# Editing a minibinder against an archaeal gamma carbonic anhydrase family protein

Target sequence: MRMRPKVHDSCYVHRTAVIIGDVTISENCGIWPNAVVRGDESSVFIGKNSNIQDCCVIHVTTDTPTKIGDNVSLGHGCVVHGATIGNDVIVGMKAVVLNRAVIGDGCVIAAGALVKEGAVIPPGSLVVGVPGKVVRESDAGLGEYARKNAATYVDLARRHRNGEWSEYEHRQD

Starting binder, 70 residues: DEDIRELFARIIRGANRAGMVSDEAAEALLEVLEEARKDGIDDPSEIYDLLLEQNPKQFRMALKFPPESQ

The predicted pose of the binder on its target:
Amino acid sequence: MRMRPKVHDSCYVHRTAVIIGDVTISENCGIWPNAVVRGDESSVFIGKNSNIQDCCVIHVTTDTPTKIGDNVSLGHGCVVHGATIGNDVIVGMKAVVLNRAVIGDGCVIAAGALVKEGAVIPPGSLVVGVPGKVVRESDAGLGEYARKNAATYVDLARRHRNGEWSEYEHRQD
Amino acid sequence: DEDIRELFARIIRGANRAGMVSDEAAEALLEVLEEARKDGIDDPSEIYDLLLEQNPKQFRMALKFPPESQ
């Protein structure tokens, strides 16, 4: 039996997003232009109200699936590869999260940060820099901010589905 | 190891140049970092708490944008 993506019909999926293989995407997610979600060597799961922003890459390795929780924002151009991300998380633009990393609930991975293979990030943490350094733990405000950010993207995705903006139409030559 | 105060400064300046943190907020946040330096405060968690106390909304916004290049 061929592995086909299971994408909840409430999601916004831009026509240039590429979703391949053993991928499950829960309700109210947004998969933005040129995002790639590829579950071919193992599975990808994305929880509800999450957004995979423009040009993001989500991939896996054999026996190392990617699991992303609820209310997660993956910022433009970030990479999540074989990692587990909890609920209420922001991964800033161009950040990289590597195999077997575990990001606890309510974290913020600052833009451009690198979370090394196997890193375990406690809940409510801020991670900055390359290599990523935990500079704060147990800050409930980070998860609250992440939930608000996700809600903004849920609304934005709904507005895109409702046709509030048009795409530029290229002439046929 | 980059000094954490300098890393936060690059984050704040990067977001300000991207137009996502106002000039006024960036100036105030950078002053927190300079005062921490003068007072010998180098603990990352303490510096983070000082930045949040100054402007939680715009500091959190800054974390989403790439830091200024060195």

The site combines nonpolar strand residues (Ile90, Val108, Leu126, Val128, Val135), loop residues Met93 and Ala111, the charged Lys133, Arg136 and Asp139, and a helix bearing Tyr145. Throughout, residues numbered 90 or higher are the target's, and the rest are the binder's.

All structures and outcomes here are computed, not measured in an assay. Each round is compared with the parent sequence, the best design so far.

## Round 1: tyrosine 48 to glutamine, arginine 60 to tyrosine

Tyr48 (helix 3) packs against Leu126, Arg136 and Asp139, hydrogen-bonding to the last. Arg60 (helix 4) rests on Gly141 and Tyr145. Would these edits leave binding unaffected?

Prediction: No, binding would drop sharply. No reliable complex emerges. Losing the Tyr48 ring may remove an anchor, though either edit could be responsible.

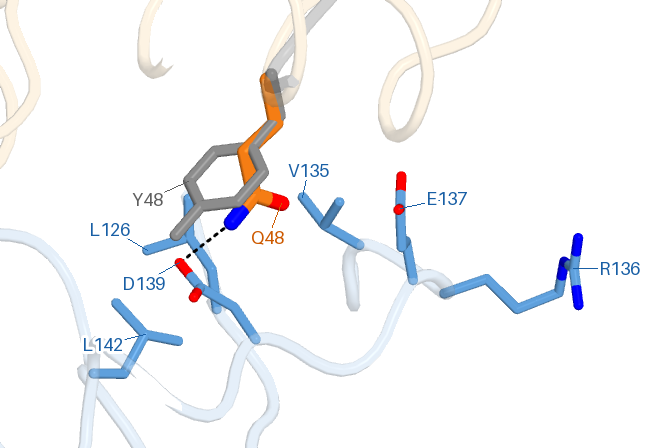
Tyrosine 48 to glutamine near Leu126, Arg136 and Asp139, with old side chains gray, new ones orange and target residues blue. Only one of the repeated predictions is pictured each time, with dashes for its possible hydrogen bonds; the description keeps to bonds found in a majority of the models.

## Round 2: leucine 63 to glutamate, lysine 64 to glutamine

In helix 4, Leu63 contacts Val108 and Leu126 and bonds backbone to backbone with Ala111. Lys64 lies against Ile90 and Tyr145, hydrogen-bonding to Tyr145 and Asn149. Is this change neutral?

Prediction: No, it is highly detrimental. The binder's placement becomes uncertain, perhaps because glutamate brings charge into a greasy patch.

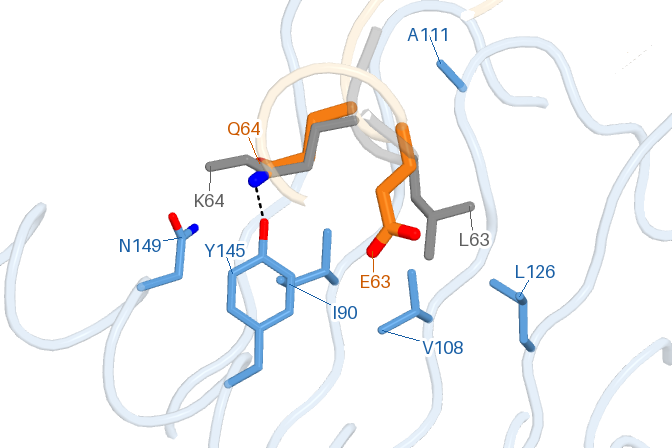
Leucine 63 to glutamate and lysine 64 to glutamine near Ile90, Leu126 and Tyr145.

## Round 3: phenylalanine 8 to tyrosine, proline 67 to glycine

Phe8 (helix 1) sits on Leu126, while Pro67, in a loop, grazes Ala111. Could these edits weaken the interaction?

Prediction: Yes, greatly. The model finds no convincing arrangement. The added hydroxyl may suit Leu126 poorly, or glycine may loosen the loop.

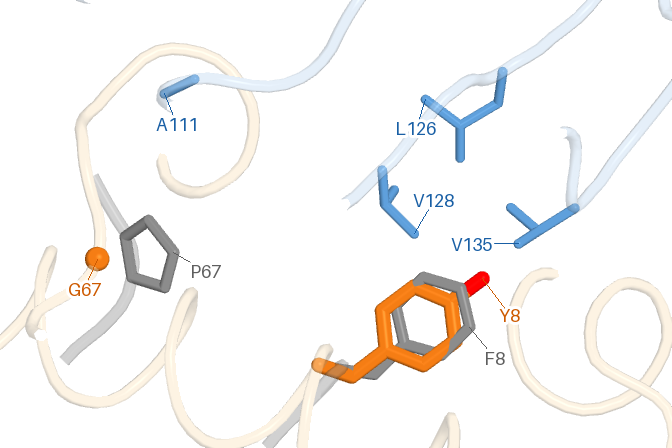
Phenylalanine 8 to tyrosine and proline 67 to glycine near Leu126 and Ala111.

## Round 4: isoleucine 11 to tyrosine, aspartate 43 to glutamate

Ile11 (helix 1) touches Val128; the loop residue Asp43 has no lasting target contact. Would these edits strengthen the grip?

Prediction: Yes, they strengthen binding, and both carry forward. Tyr11 reaches Ala110 and Ala111 and hydrogen-bonds to the Ala111 backbone, probably explaining more than Glu43, which stays clear of the target. Arg60 gains a salt bridge to Asp139, while the Ile4–Val135 and Leu63–Val108 contacts lapse.

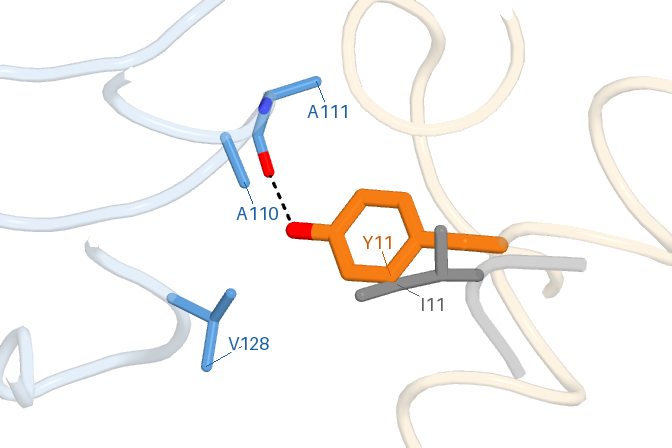
Isoleucine 11 to tyrosine near Ala110, Ala111 and Val128.

## Round 5: aspartate 49 to asparagine, arginine 60 to glutamine

Asp49 (helix 3) forms a salt bridge with Arg136, as Arg60 does with Asp139. Is binding diminished in this variant?

Prediction: Yes, severely. Asn49 hydrogen-bonds to Arg136, Gln60 keeps only Tyr145, and Lys64 loses contact with Ile90 and Met93. Removing two salt bridges without adding packing is a plausible cause.

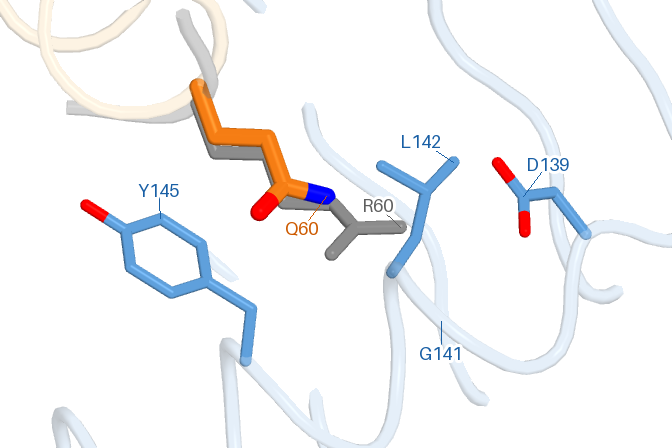
Arginine 60 to glutamine near Asp139, Gly141 and Tyr145.

## Round 6: phenylalanine 8 to methionine, tyrosine 48 to tryptophan

Both original rings contact Leu126, and Tyr48 also meets Arg136 and Asp139. Is binding worse or better?

Prediction: Much worse, with no dependable binding geometry. Tryptophan is bulkier and lacks the hydroxyl, while methionine gives up a flat ring; either could spoil the fit.

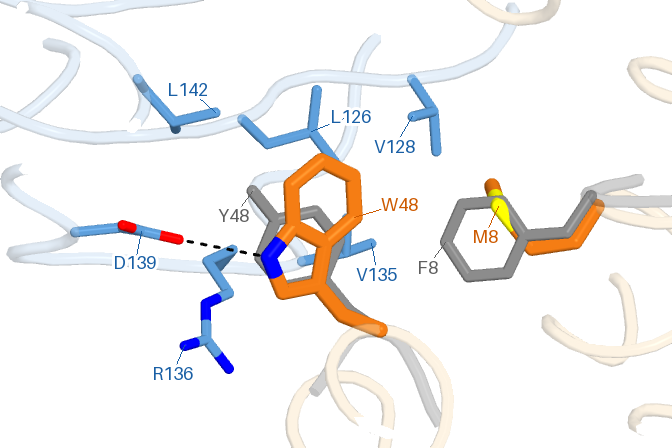
Phenylalanine 8 to methionine and tyrosine 48 to tryptophan near Leu126 and Asp139.

## Round 7: aspartate 1 to asparagine, proline 67 to valine

In the parent sequence, the terminal Asp1 pairs with Lys133, and Pro67 brushes Ala111. Is it true that binding would be unaffected?

Prediction: No, it would fall steeply. Neither replacement holds a target contact, and the Arg60–Asp139 bridge disappears. Lost charge pairing or lost proline rigidity may be responsible.

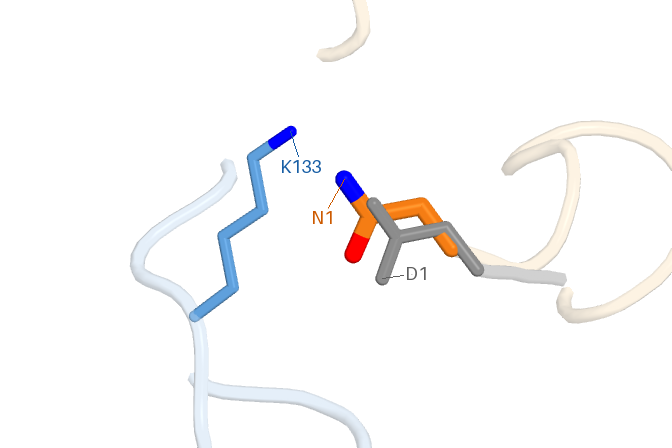
Aspartate 1 to asparagine near Lys133.

## Round 8: serine 45 to isoleucine, methionine 61 to leucine

Ser45 (helix 3) shares a backbone hydrogen bond with Val135. Met61 (helix 4) skims Tyr145. Are these edits neutral?

Prediction: No, they are very damaging. Ile45 leans on Arg136 and the backbone bond is gone, while Leu61 still skims Tyr145. A branched side chain may block the backbones' close approach.

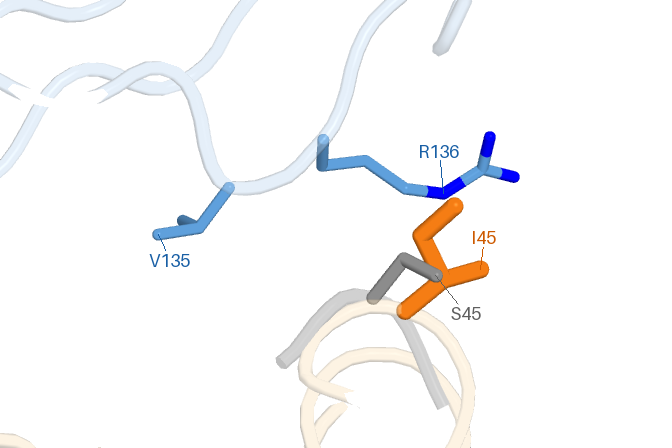
Serine 45 to isoleucine near Val135 and Arg136.

## Round 9: tyrosine 11 to asparagine, lysine 64 to arginine

Tyr11 holds Ala110 and Ala111. Lys64 contacts Ile90, Tyr145, Asn149 and the Met93 backbone. Could this pair weaken the interaction?

Prediction: Yes, it likely weakens it. Asn11 scarcely reaches the target, and Arg64 keeps Tyr145 and Asn149 but loses Ile90 and Met93. Arg60 releases Asp139 and Gly141. New Val135 contacts from Ile4 and Phe8 apparently cannot compensate.

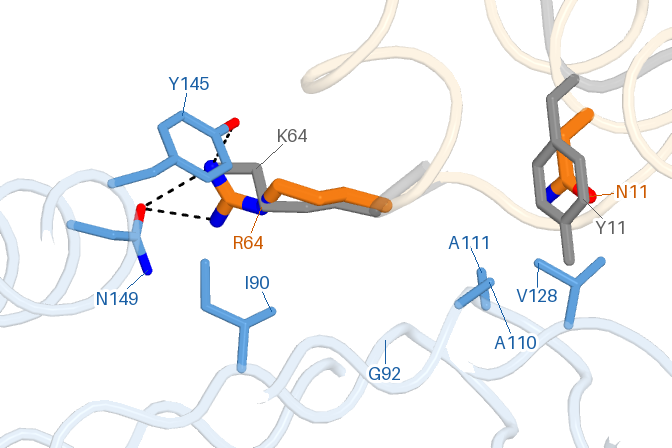
Tyrosine 11 to asparagine and lysine 64 to arginine near Ala111, Ile90 and Tyr145.

## Round 10: tyrosine 11 to arginine, lysine 64 to glutamate

Again, Tyr11 starts against the two alanines and Lys64 against Ile90 and Tyr145. Would these edits tighten the grip?

Prediction: No, they weaken it drastically, leaving no credible complex. Both put charge closer to largely nonpolar surfaces, which may be costly.

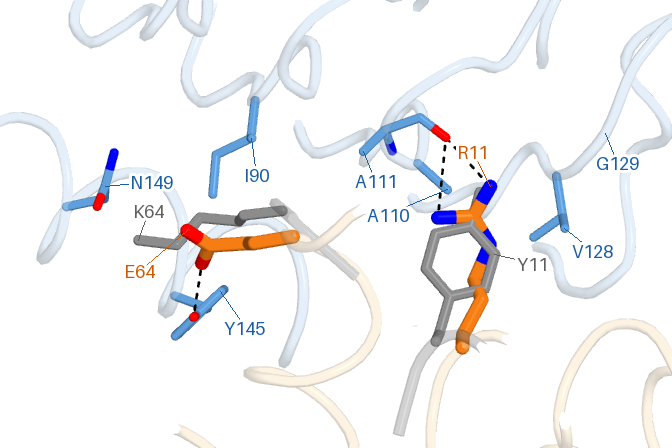
Tyrosine 11 to arginine and lysine 64 to glutamate near Ala111, Ile90 and Tyr145.

## Round 11: aspartate 49 to glutamine, arginine 60 to tryptophan

Asp49 and Arg60 supply the salt bridges to Arg136 and Asp139. Is binding diminished in this variant?

Prediction: No, it is about the same, and the parent sequence stays. Gln49 hydrogen-bonds to Arg136, and Trp60 covers Gly141, Leu142 and Tyr145. The same bridges vanish as in round 5, but here broader packing may offset them.

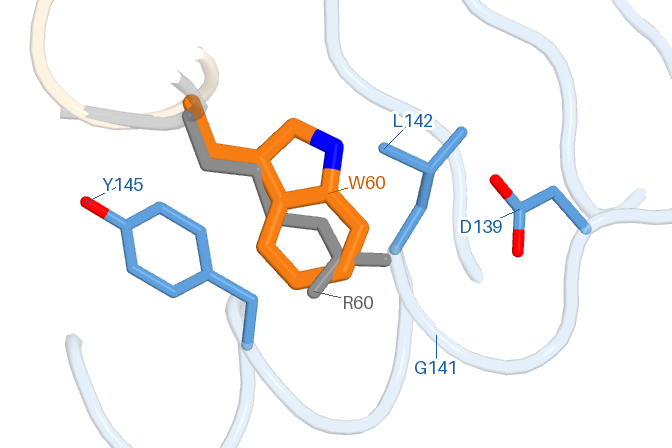
Arginine 60 to tryptophan near Gly141, Leu142 and Tyr145.

## Round 12: phenylalanine 8 to tyrosine, leucine 63 to glutamate

Phe8 and Leu63 both press on Leu126. Is binding worse or better?

Prediction: Far worse. The binder finds no trustworthy position. Each edit also appears in an earlier large loss, suggesting that Leu126 needs nonpolar neighbors, though neither is tested alone.

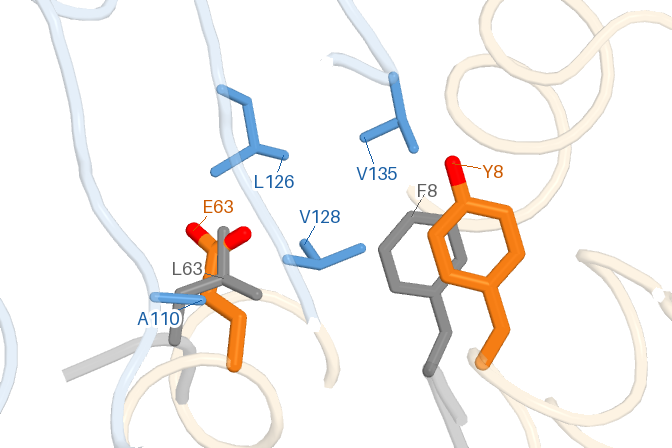
Phenylalanine 8 to tyrosine and leucine 63 to glutamate near Leu126 and Val128.

## Round 13: arginine 60 to leucine, lysine 64 to methionine

Arg60 pairs with Asp139, Lys64 hydrogen-bonds to Tyr145 and Asn149, and both pack against Tyr145. Would these edits leave binding unaffected?

Prediction: No, binding would rise, and both edits join the parent sequence. Leu60 rests on Tyr145 and Met64 on Ile90. The polar bonds are gone, so the gain may come from sparing two charges the cost of shedding water.

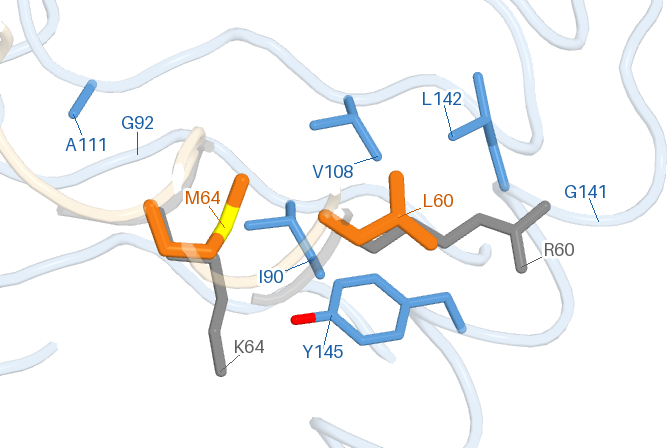
Arginine 60 to leucine and lysine 64 to methionine near Ile90 and Tyr145.

## Round 14: methionine 61 to valine, phenylalanine 65 to tryptophan

Met61 lightly touches Tyr145, and the loop residue Phe65 lies on Met93. Is this change neutral?

Prediction: Yes, roughly neutral, and it is not kept. Both replacements retain those partners, suggesting some tolerance of size. Met64 gains Val108 while Phe8 loses Leu126.

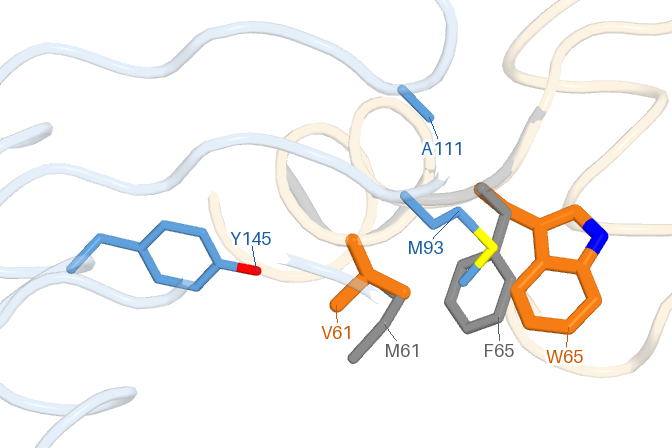
Methionine 61 to valine and phenylalanine 65 to tryptophan near Tyr145 and Met93.

## Round 15: aspartate 49 to glutamine, methionine 64 to phenylalanine

Asp49 pairs with Arg136, and Met64 contacts Ile90. Could these edits weaken the interaction?

Prediction: Yes, markedly. Gln49 only grazes Arg136, while Phe64 touches Ile90, Val108 and Tyr145. The extra packing does not explain the drop. The ring may fit awkwardly, or the lost bridge may matter more here than in round 11.

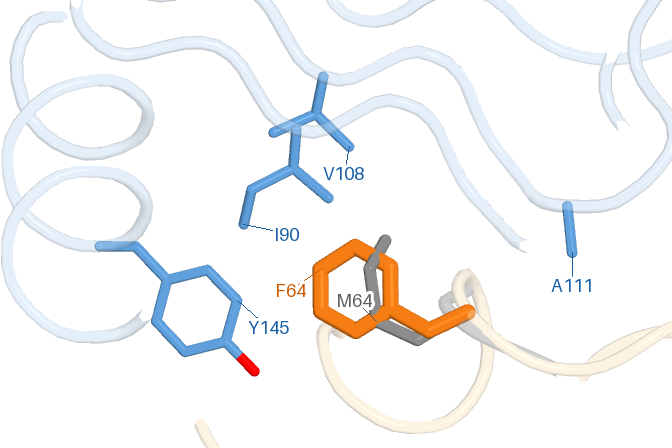
Methionine 64 to phenylalanine near Ile90, Val108 and Tyr145.

## Round 16: glutamate 6 to aspartate, leucine 52 to arginine

Glu6 (helix 1) makes no persistent target contact, and Leu52 (helix 3) just reaches Asp139. Would these edits strengthen the grip?

Prediction: Yes, binding strengthens, and both are kept. Asp6 stays off the target, while Arg52 forms a salt bridge with Asp139, probably the main benefit since that carboxylate loses its partner in round 13. Tyr48 adds packing on Asp139, and Leu60 on Leu142.

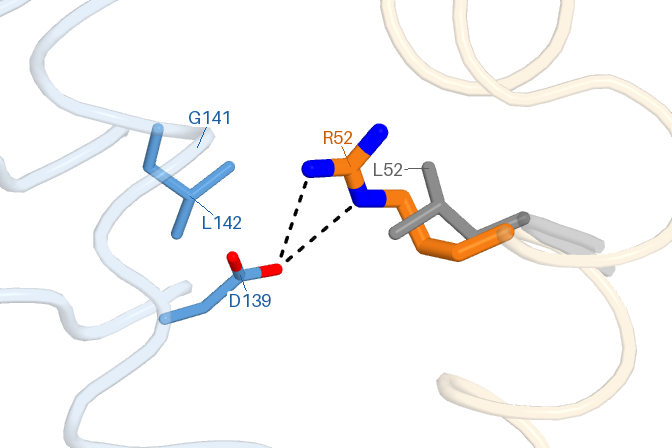
Leucine 52 to arginine near Asp139, Gly141 and Leu142.

## What this target wants

The best design combines the edits of rounds 4, 13 and 16. It has a confidently modelled interface and is predicted to bind far better than the start.

Final sequence: DEDIRDLFARYIRGANRAGMVSDEAAEALLEVLEEARKDGIDEPSEIYDLLREQNPKQFLMALMFPPESQ

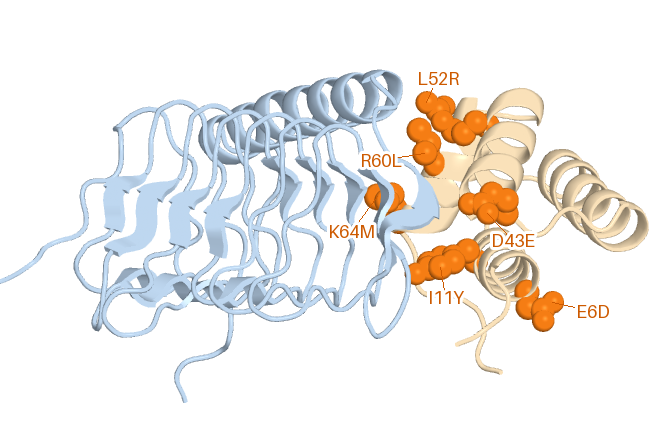
The final complex, with the target pale blue, the binder pale orange and changed side chains as orange spheres.

The predictions favor a largely nonpolar core: Phe8, Tyr48 and Leu63 around Leu126, Leu7 on Val128, Pro44 on Val135, Leu60 and Met64 against Tyr145, and an aromatic at 65 with Pro66 on Met93. Tyrosines at 11 and 48 combine packing with hydrogen bonds, to Ala111 and Asp139 respectively. Small Ser45 suits the backbone bond to Val135, and complementary charges complete the interface: Asp1 with Lys133, Asp49 with Arg136 and Arg52 with Asp139.

Because edits come in pairs, individual roles remain inferences. The predictions argue against glutamate at 63 or 64, replacing Phe8, Tyr11, Tyr48 or Pro67, adding bulk at 45, and giving up salt bridges without a compensating nonpolar fit.